User: The target is a bacterial response regulator receiver: MEKLQIICVDDQREVLAAVKKDLEIFEEYCELHTCETADEAEELFQELKEEQKPVALIICDHIMPGENGIDFFIRLNRDGQLNKTQKMLLTGLATHQETIKAINEANIDFYIEKPWVQVEFQNAVKKLLTRFILKNDLNKADFKPLLDEDELKKFEA

The starting design is a 91-residue minibinder: NNLRRERLENFFARIMLQFKQLLDLSLDEVKEIIKEQAEKAGLEDLFDDFFDEFKEIWKEAKAEWDGLGDDFSEAYSRIQDLFERFLEASQ

Modelled complex:
């Protein structure tokens, strides 16, 4: 069974460490990668695709040096690079400086503000991974403990 | 006023960012969440008019969401249009 790949992008190492700790419950089925910039994340994304490893989820901060998270998602969406990959924005309570048009183009799948509640974060990740499994017609039996019941109901209805 | 414009932009931006999450909730839950967000943004005066329009957008998008669809460009475009109308009305 090929593990689902998760990429977390944040310039704050303490945030990356907290995400890694919270997602340890998924380690049997998922491999978490941490990146400090959008460029590093894109390079890793391409390497994982070349290795035929399924990238299920990208968790990205908005405010980062260089390219911000919304612009990063827009760029990859335009090139079709994020096909079926779930997109989570994990960001602070700062005012949103991007236009509503830019947010529309990013097509975010889940939004969480920092600081987050561990259980809520874990549940959101579980939901998004389940959507990826269903949309890519992966073998559900291989991922049974990971599957979110509400997402399964939508698919079976 | 620049402060009210900023509040309106932030309110609509938050709606856009969380839109897919709202599709997993009941309409009553969505209403309470957005009402609280409008209140915190100092925009409680526009809530009833906003929600009357937004709930129709939400209902149409929910059918797509429940079928595991992933194309919400029409819903986002309608929310963007709604923002422009509220911004114009507040001048």
């Amino acid at each position: 069974m090929e593990k689902l790949q998760i990429i977390c992008v944040d310039d704050q190492r303490e945030v990356l460490a907290a995400v890694k700790k919270d997602l340890e419950i998924f380690e049997e089925y998922c491999e978490l990668h941490t990146c400090e910039t959008a460029d590093e994340a894109e390079e890793l994304f391409q390497e994982l695709k070349e290795e035929q490893k399924p990238v299920a989820l990208i968790i990205c901060d908005h405010i980062m040096p260089g390219e911000n998270g919304i612009d990063f998602f827009i760029r990859l969406n335009r090139d079709g690079q994020l096909n079926k990959t779930q997109k989570m924005l994990l960001t602070g309570l700062a005012t949103h400086q991007e236009t509503i048009k830019a947010i529309n183009e990013a097509n975010i799948d889940f939004y969480i503000e920092k600081p987050w509640v561990q259980v809520e974060f874990q549940n959101a990740v579980k939901k998004l991974l389940t959507r990826f499994i269903l949309k890519n017609d992966l073998n559900k039996a291989d991922f049974k403990p990971l599957l979110d019941e509400d997402e399964l109901k939508k698919f079976e209805a | 006023n620049n402060l009210r414009r900023e509040r309106l932009e932030n309110f609509f931006a938050r709606i856009m960012l969380q839109f897919k999450q709202l599709l997993d909730l009941s309409l009553d839950e969505v209403k309470e969440i957005i009402k609280e967000q409008a209140e915190k943004a100092g925009l409680e005066d526009l809530f009833d008019d906003f929600f009357d329009e937004f709930k129709e957008i939400w209902k149409e998008a929910k059918a797509e969401w429940d079928g595991l669809g992933d194309d919400f460009s029409e819903a986002y475009s309608r929310i963007q249009d709604l923002f422009e109308r509220f911004l114009e009305a507040s001048q």

Where does it sit?

Advisor: Mainly its first helix lies across target Ile100, Ile103 and Tyr111, a hydrophobic patch bordered by Asn104, Asn107, Asp109 and Glu113. All structures and binding outcomes here are computed, not measured.

User: After arginine 14 to lysine, glutamine 18 to valine, leucine 68 to glutamate and aspartate 70 to glycine, does binding go down?

Advisor: Yes, predicted binding drops. Binder position 68 trades target Lys154 and Phe155 for Lys135, while position 70 loses its salt bridge to Lys135. New packing on target Tyr111 apparently cannot compensate.

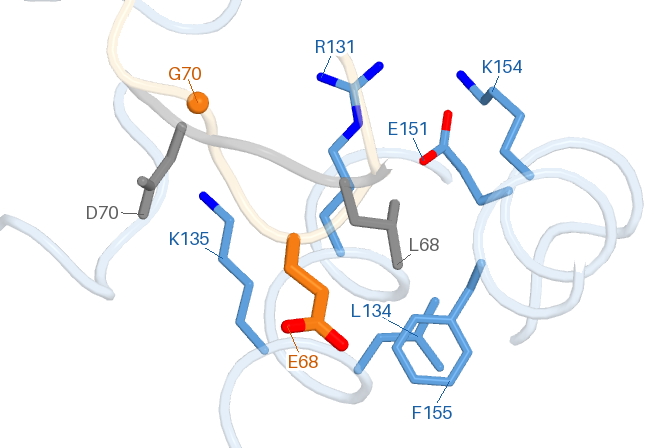
Leucine 68 to glutamate and aspartate 70 to glycine near target Lys135 and Phe155, with old side chains gray, new ones orange and target residues blue. Each close-up shows one of several predicted models, with close polar atoms joined by dashes; the text follows the consensus of the predictions, so the two can differ.

User: What happens with alanine 13 to valine, arginine 14 to lysine, leucine 68 to glycine and isoleucine 79 to alanine?

Advisor: Predicted binding increases, making this mutant the template, the best design so far and the base for further replacements. Its Val13 meets target Thr95 and Ile103 instead of His96, and its Lys14 keeps the salt bridge to target Glu113. The other two make no lasting contact, so valine's bulk may help, though it is not isolated.

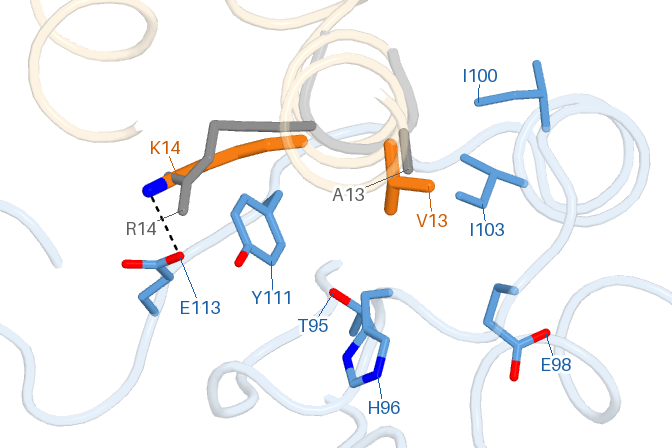
Alanine 13 to valine and arginine 14 to lysine near target Thr95, Ile103 and Glu113.

User: Were the binder to carry glutamate 6 to leucine, methionine 16 to phenylalanine, aspartate 24 to serine and tyrosine 76 to asparagine, how would it fare?

Advisor: Likely worse than the template. Binder position 24 loses salt bridges to target Arg131 and Lys154, and position 76 its hydrogen bond to target Asn107. These losses may outweigh phenylalanine's added contact with target Asn104.

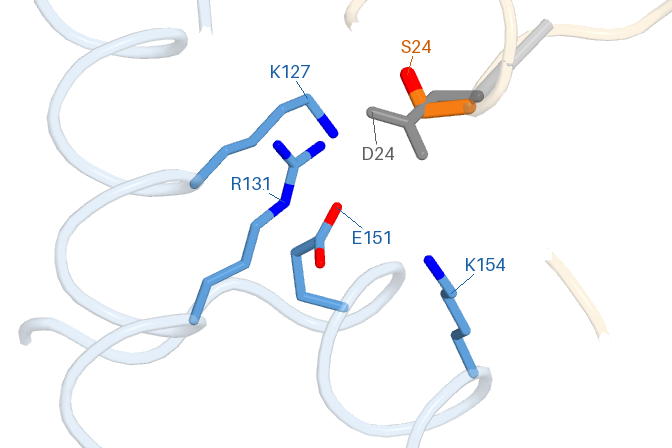
Aspartate 24 to serine near target Arg131, Glu151 and Lys154.

User: After asparagine 10 to histidine, leucine 17 to methionine, lysine 20 to leucine and glutamine 21 to histidine, does binding fall?

Advisor: Yes, predicted binding falls sharply. No reliable placement emerges, so the new contacts are unknown. Leucine cannot form binder Lys20's salt bridge to target Asp109, which is one possible cause.

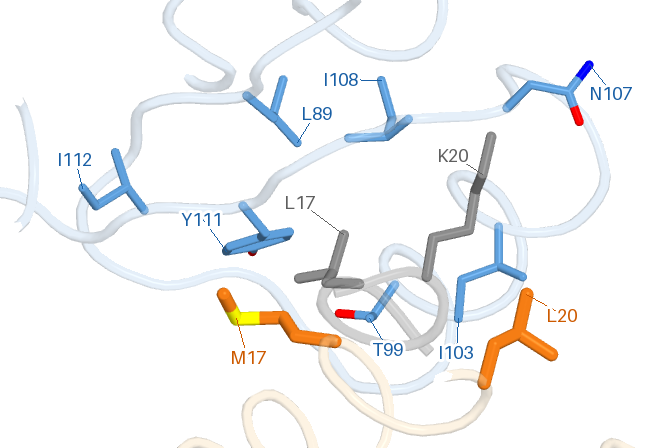
Leucine 17 to methionine and lysine 20 to leucine near target Ile103, Asn107 and Tyr111.

User: What do glutamate 9 to tyrosine and methionine 16 to glutamine do to binding?

Advisor: Computed binding increases, and this mutant becomes the template. Where glutamate had no stable contact, binder Tyr9 rests on target Ile100 and hydrogen-bonds to the backbone of Glu98 and Ile100. Binder Gln16 keeps methionine's contact with target Ile100 and adds a hydrogen bond to Asn104, plausibly suiting the patch's polar edge.

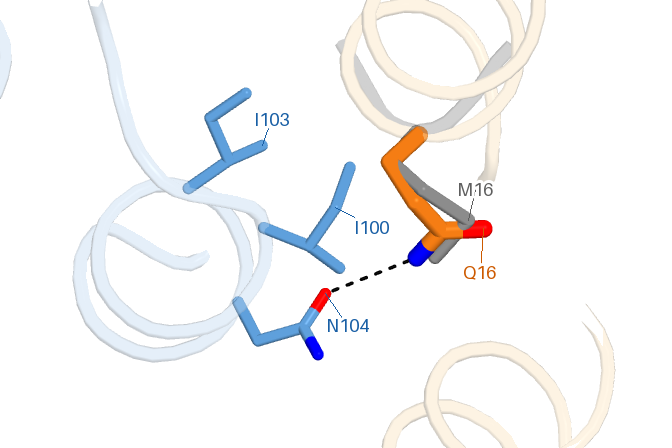
Methionine 16 to glutamine near target Ile100 and Asn104.

User: How would tyrosine 9 to glutamate, lysine 20 to arginine, aspartate 70 to glycine and tyrosine 76 to valine fare?

Advisor: Likely far worse than the template. Both tyrosines' hydrogen bonds vanish, as do salt bridges to target Lys84 and Asp109, although arginine keeps the positive charge. The damage may be cumulative.

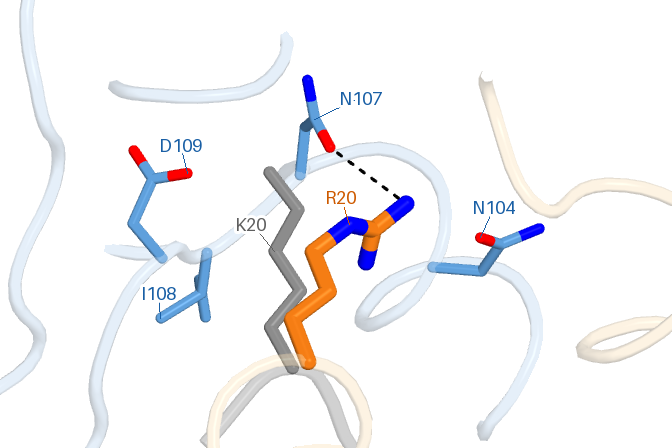
Lysine 20 to arginine near target Asn107 and Asp109.

User: After tryptophan 58 to histidine and glutamine 80 to alanine, does binding drop?

Advisor: No, predicted binding stays about level, and the template stands. Neither residue at binder position 58 engages the target. Alanine gives up most of glutamine's packing on target Ile100, suggesting that contact is dispensable.

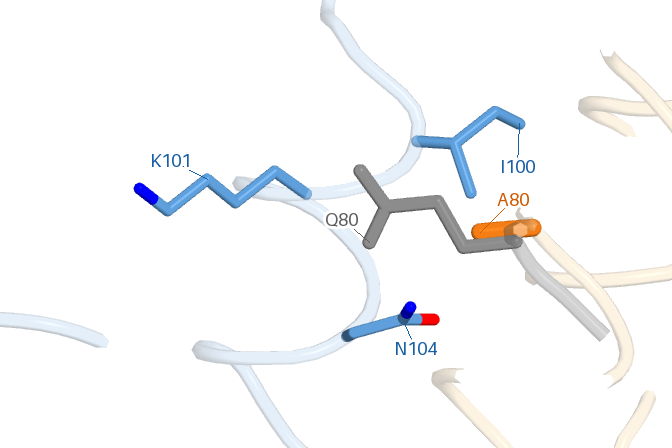
Glutamine 80 to alanine near target Ile100 and Asn104.

User: What happens with glutamate 6 to tryptophan and glutamine 21 to methionine?

Advisor: Modelled binding decreases. Methionine still lies against target Phe110 and Tyr111 but lacks the amide that hydrogen-bonds to the Tyr111 backbone. Tryptophan only grazes target His96, so the missing bond is a plausible cause, though the salt bridge to target Lys84 also goes.

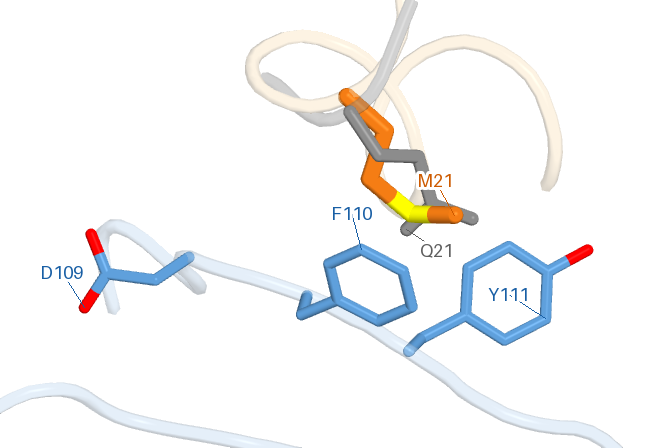
Glutamine 21 to methionine near target Phe110 and Tyr111.

User: Were it to carry asparagine 10 to aspartate, leucine 17 to isoleucine, tyrosine 76 to aspartate and phenylalanine 83 to isoleucine, how would it compare?

Advisor: Likely far worse than the template. The binder sits differently, with positions 76 and 83 leaving target Asn104, Asn107 and Ile100, and its Asp10 pairing with target Lys135. Removing two aromatic rings may release the fourth helix from the target.

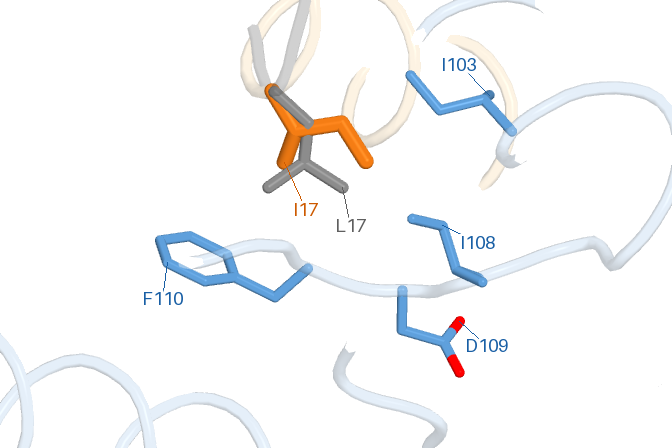
Leucine 17 to isoleucine near target Ile103 and Phe110, with the old binder laid onto the new pose.

User: After glutamine 18 to methionine and glutamine 80 to alanine, does binding weaken?

Advisor: No, it is predicted to hold roughly level, so the template stays. Packing on target Tyr111 and Ile100 thins, while binder Lys14 and Gln16 gain contacts. Both replaced glutamines seem peripheral.

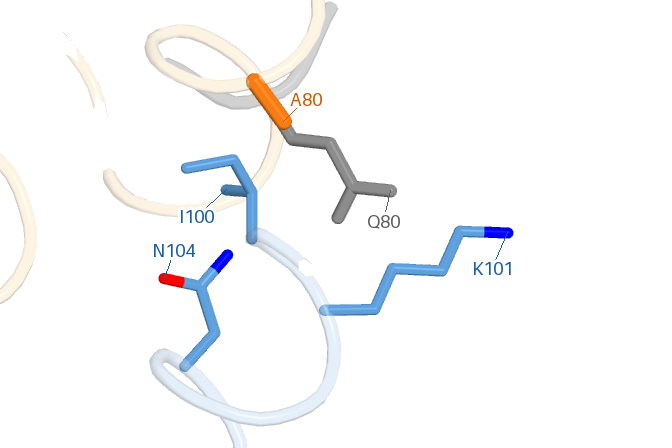
Glutamine 80 to alanine near target Ile100, Lys101 and Asn104.

User: What follows from glutamate 6 to arginine, tyrosine 9 to glutamate, aspartate 66 to threonine and aspartate 70 to glutamate?

Advisor: Predicted binding stays put, as does the template. Binder position 70 switches its salt bridge from target Lys84 to Lys135, and positions 6 and 66 sit free. All the tyrosine's contacts disappear, and the remaining ones do not explain why this costs so little.

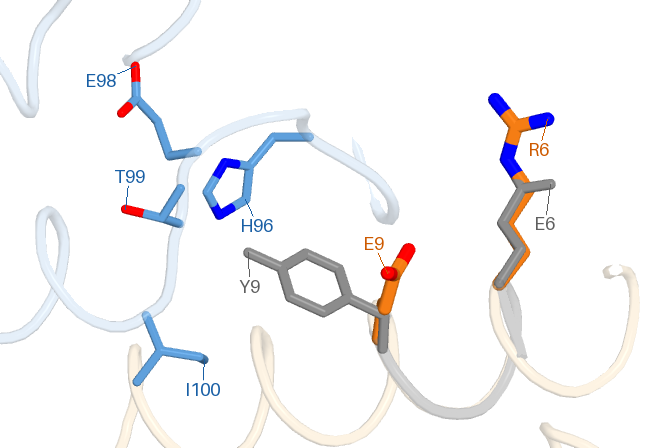
Tyrosine 9 to glutamate and glutamate 6 to arginine near target His96, Glu98 and Ile100.

User: How would glutamine 16 to leucine, leucine 17 to phenylalanine, lysine 20 to asparagine and phenylalanine 83 to tyrosine fare?

Advisor: Likely worse than the template. Binder Phe17 reaches further, to target Ile70 and Leu89, but position 16's hydrogen bond to target Asn104 and the salt bridge to target Asp109 go. Extra packing apparently does not repay those losses.

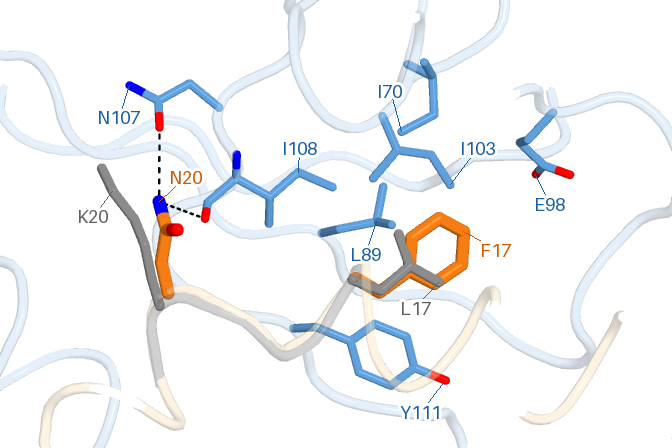
Leucine 17 to phenylalanine and lysine 20 to asparagine near target Ile70, Leu89 and Asn107.

User: After valine 13 to histidine and glutamine 16 to phenylalanine, does binding go down?

Advisor: Yes, predicted binding declines. Histidine keeps valine's partners and adds a hydrogen bond to the target's Glu98 backbone. However, phenylalanine cannot keep glutamine's bond to target Asn104, and binder Tyr76 loses its bond to target Asn107, perhaps through crowding.

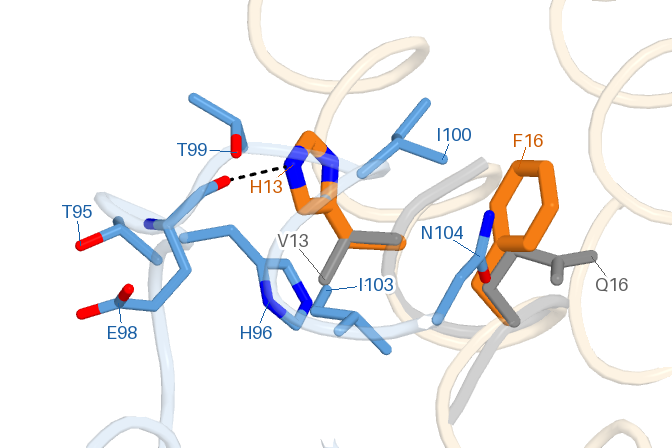
Valine 13 to histidine and glutamine 16 to phenylalanine near target Glu98, Ile100 and Asn104.

User: What happens with asparagine 10 to glutamate and phenylalanine 12 to leucine?

Advisor: Computed binding hardly moves, and the template remains. Binder position 10 still touches target His96 and position 12 still only brushes target Ile100, so both appear tolerant.

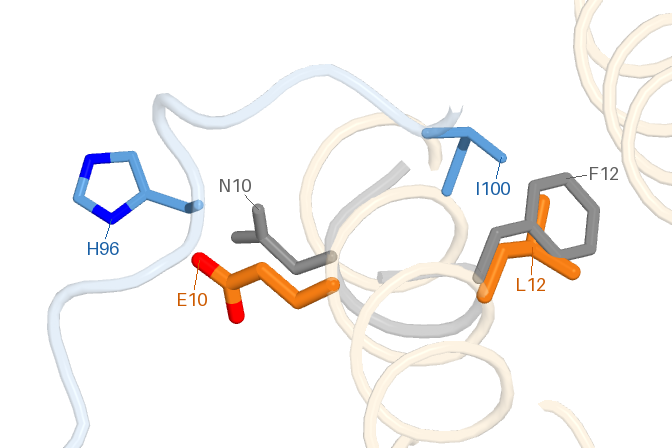
Asparagine 10 to glutamate and phenylalanine 12 to leucine near target His96 and Ile100.

User: Were it to carry glutamate 6 to valine, leucine 17 to tyrosine, aspartate 24 to serine and phenylalanine 83 to methionine, how would it do?

Advisor: Likely on par with the template, which is kept. Binder Tyr17 adds packing on target Leu89 and Ala94 and a hydrogen bond to Glu98, possibly offsetting the aspartate's lost salt bridges. Methionine preserves the contact with target Ile100.

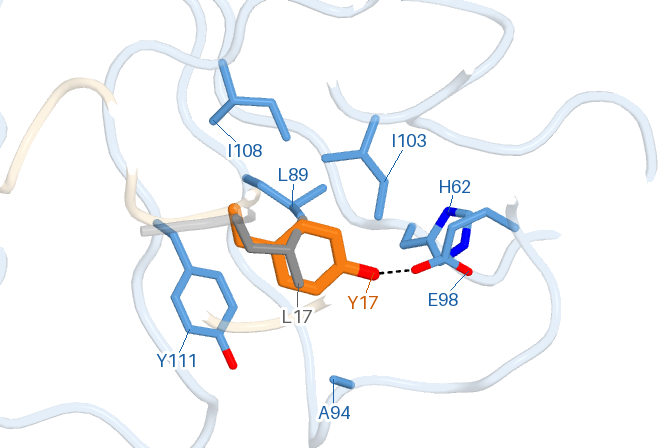
Leucine 17 to tyrosine near target Leu89, Ala94 and Glu98.

User: After glutamate 6 to phenylalanine, leucine 17 to isoleucine, lysine 20 to glutamate and glutamine 21 to leucine, does binding fall?

Advisor: Yes, predicted binding falls steeply. The binder shifts, and positions 20 and 21 lose their polar bonds to target Asn107, Asp109 and Tyr111. Repulsion between the new glutamate and target Asp109 may contribute.

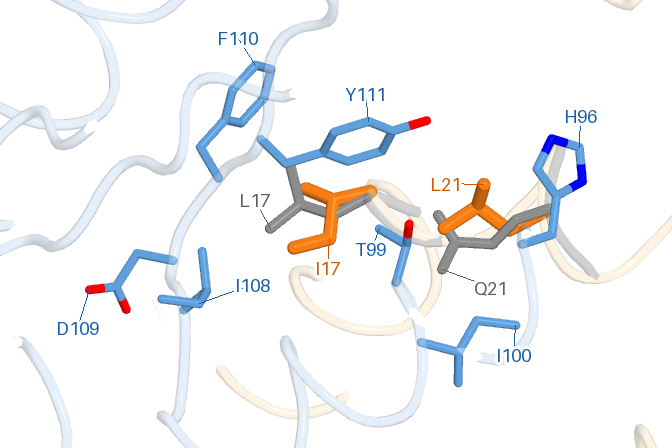
Glutamine 21 to leucine and leucine 17 to isoleucine near target Ile100, Phe110 and Tyr111, with the old binder laid onto the new pose.

User: Which design comes out best?

Advisor: The template carrying glutamate 9 to tyrosine, alanine 13 to valine, arginine 14 to lysine, methionine 16 to glutamine, leucine 68 to glycine and isoleucine 79 to alanine. It is predicted to bind far better than the start, with a confidently modelled interface: NNLRRERLYNFFVKIQLQFKQLLDLSLDEVKEIIKEQAEKAGLEDLFDDFFDEFKEIWKEAKAEWDGGGDDFSEAYSRAQDLFERFLEASQ

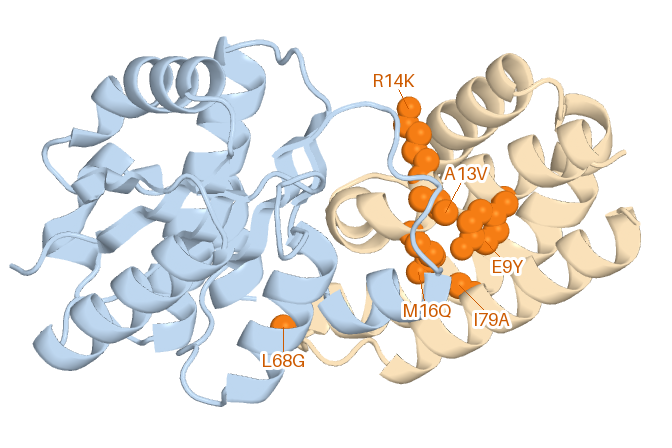
The final complex, with the target pale blue, the binder pale orange and side chains that differ from the start as orange spheres.

User: What does this target want from a binder?

Advisor: Since the replacements come in groups, each position's role is an inference. The predictions favor a hydrophobic center, with binder Val13, Leu17 and Phe83 covering target Ile100, Ile103 and Tyr111. Tyrosine at 17 and methionine at 83 appear tolerable.

Around it, they favor matched polar partners: binder Gln16 for target Asn104, binder Lys20 for target Asp109, binder Gln21 for the target's Tyr111 backbone, and binder Tyr76 for target Asn107. A positive residue at binder position 14 pairs with target Glu113. Binder Tyr9 adds contacts but seems replaceable, as do positions 10, 12, 18 and 80.

They disfavor trading the amides at 16 and 21 for hydrophobic side chains, and every mutant replacing binder Lys20 or Tyr76 is predicted to bind worse.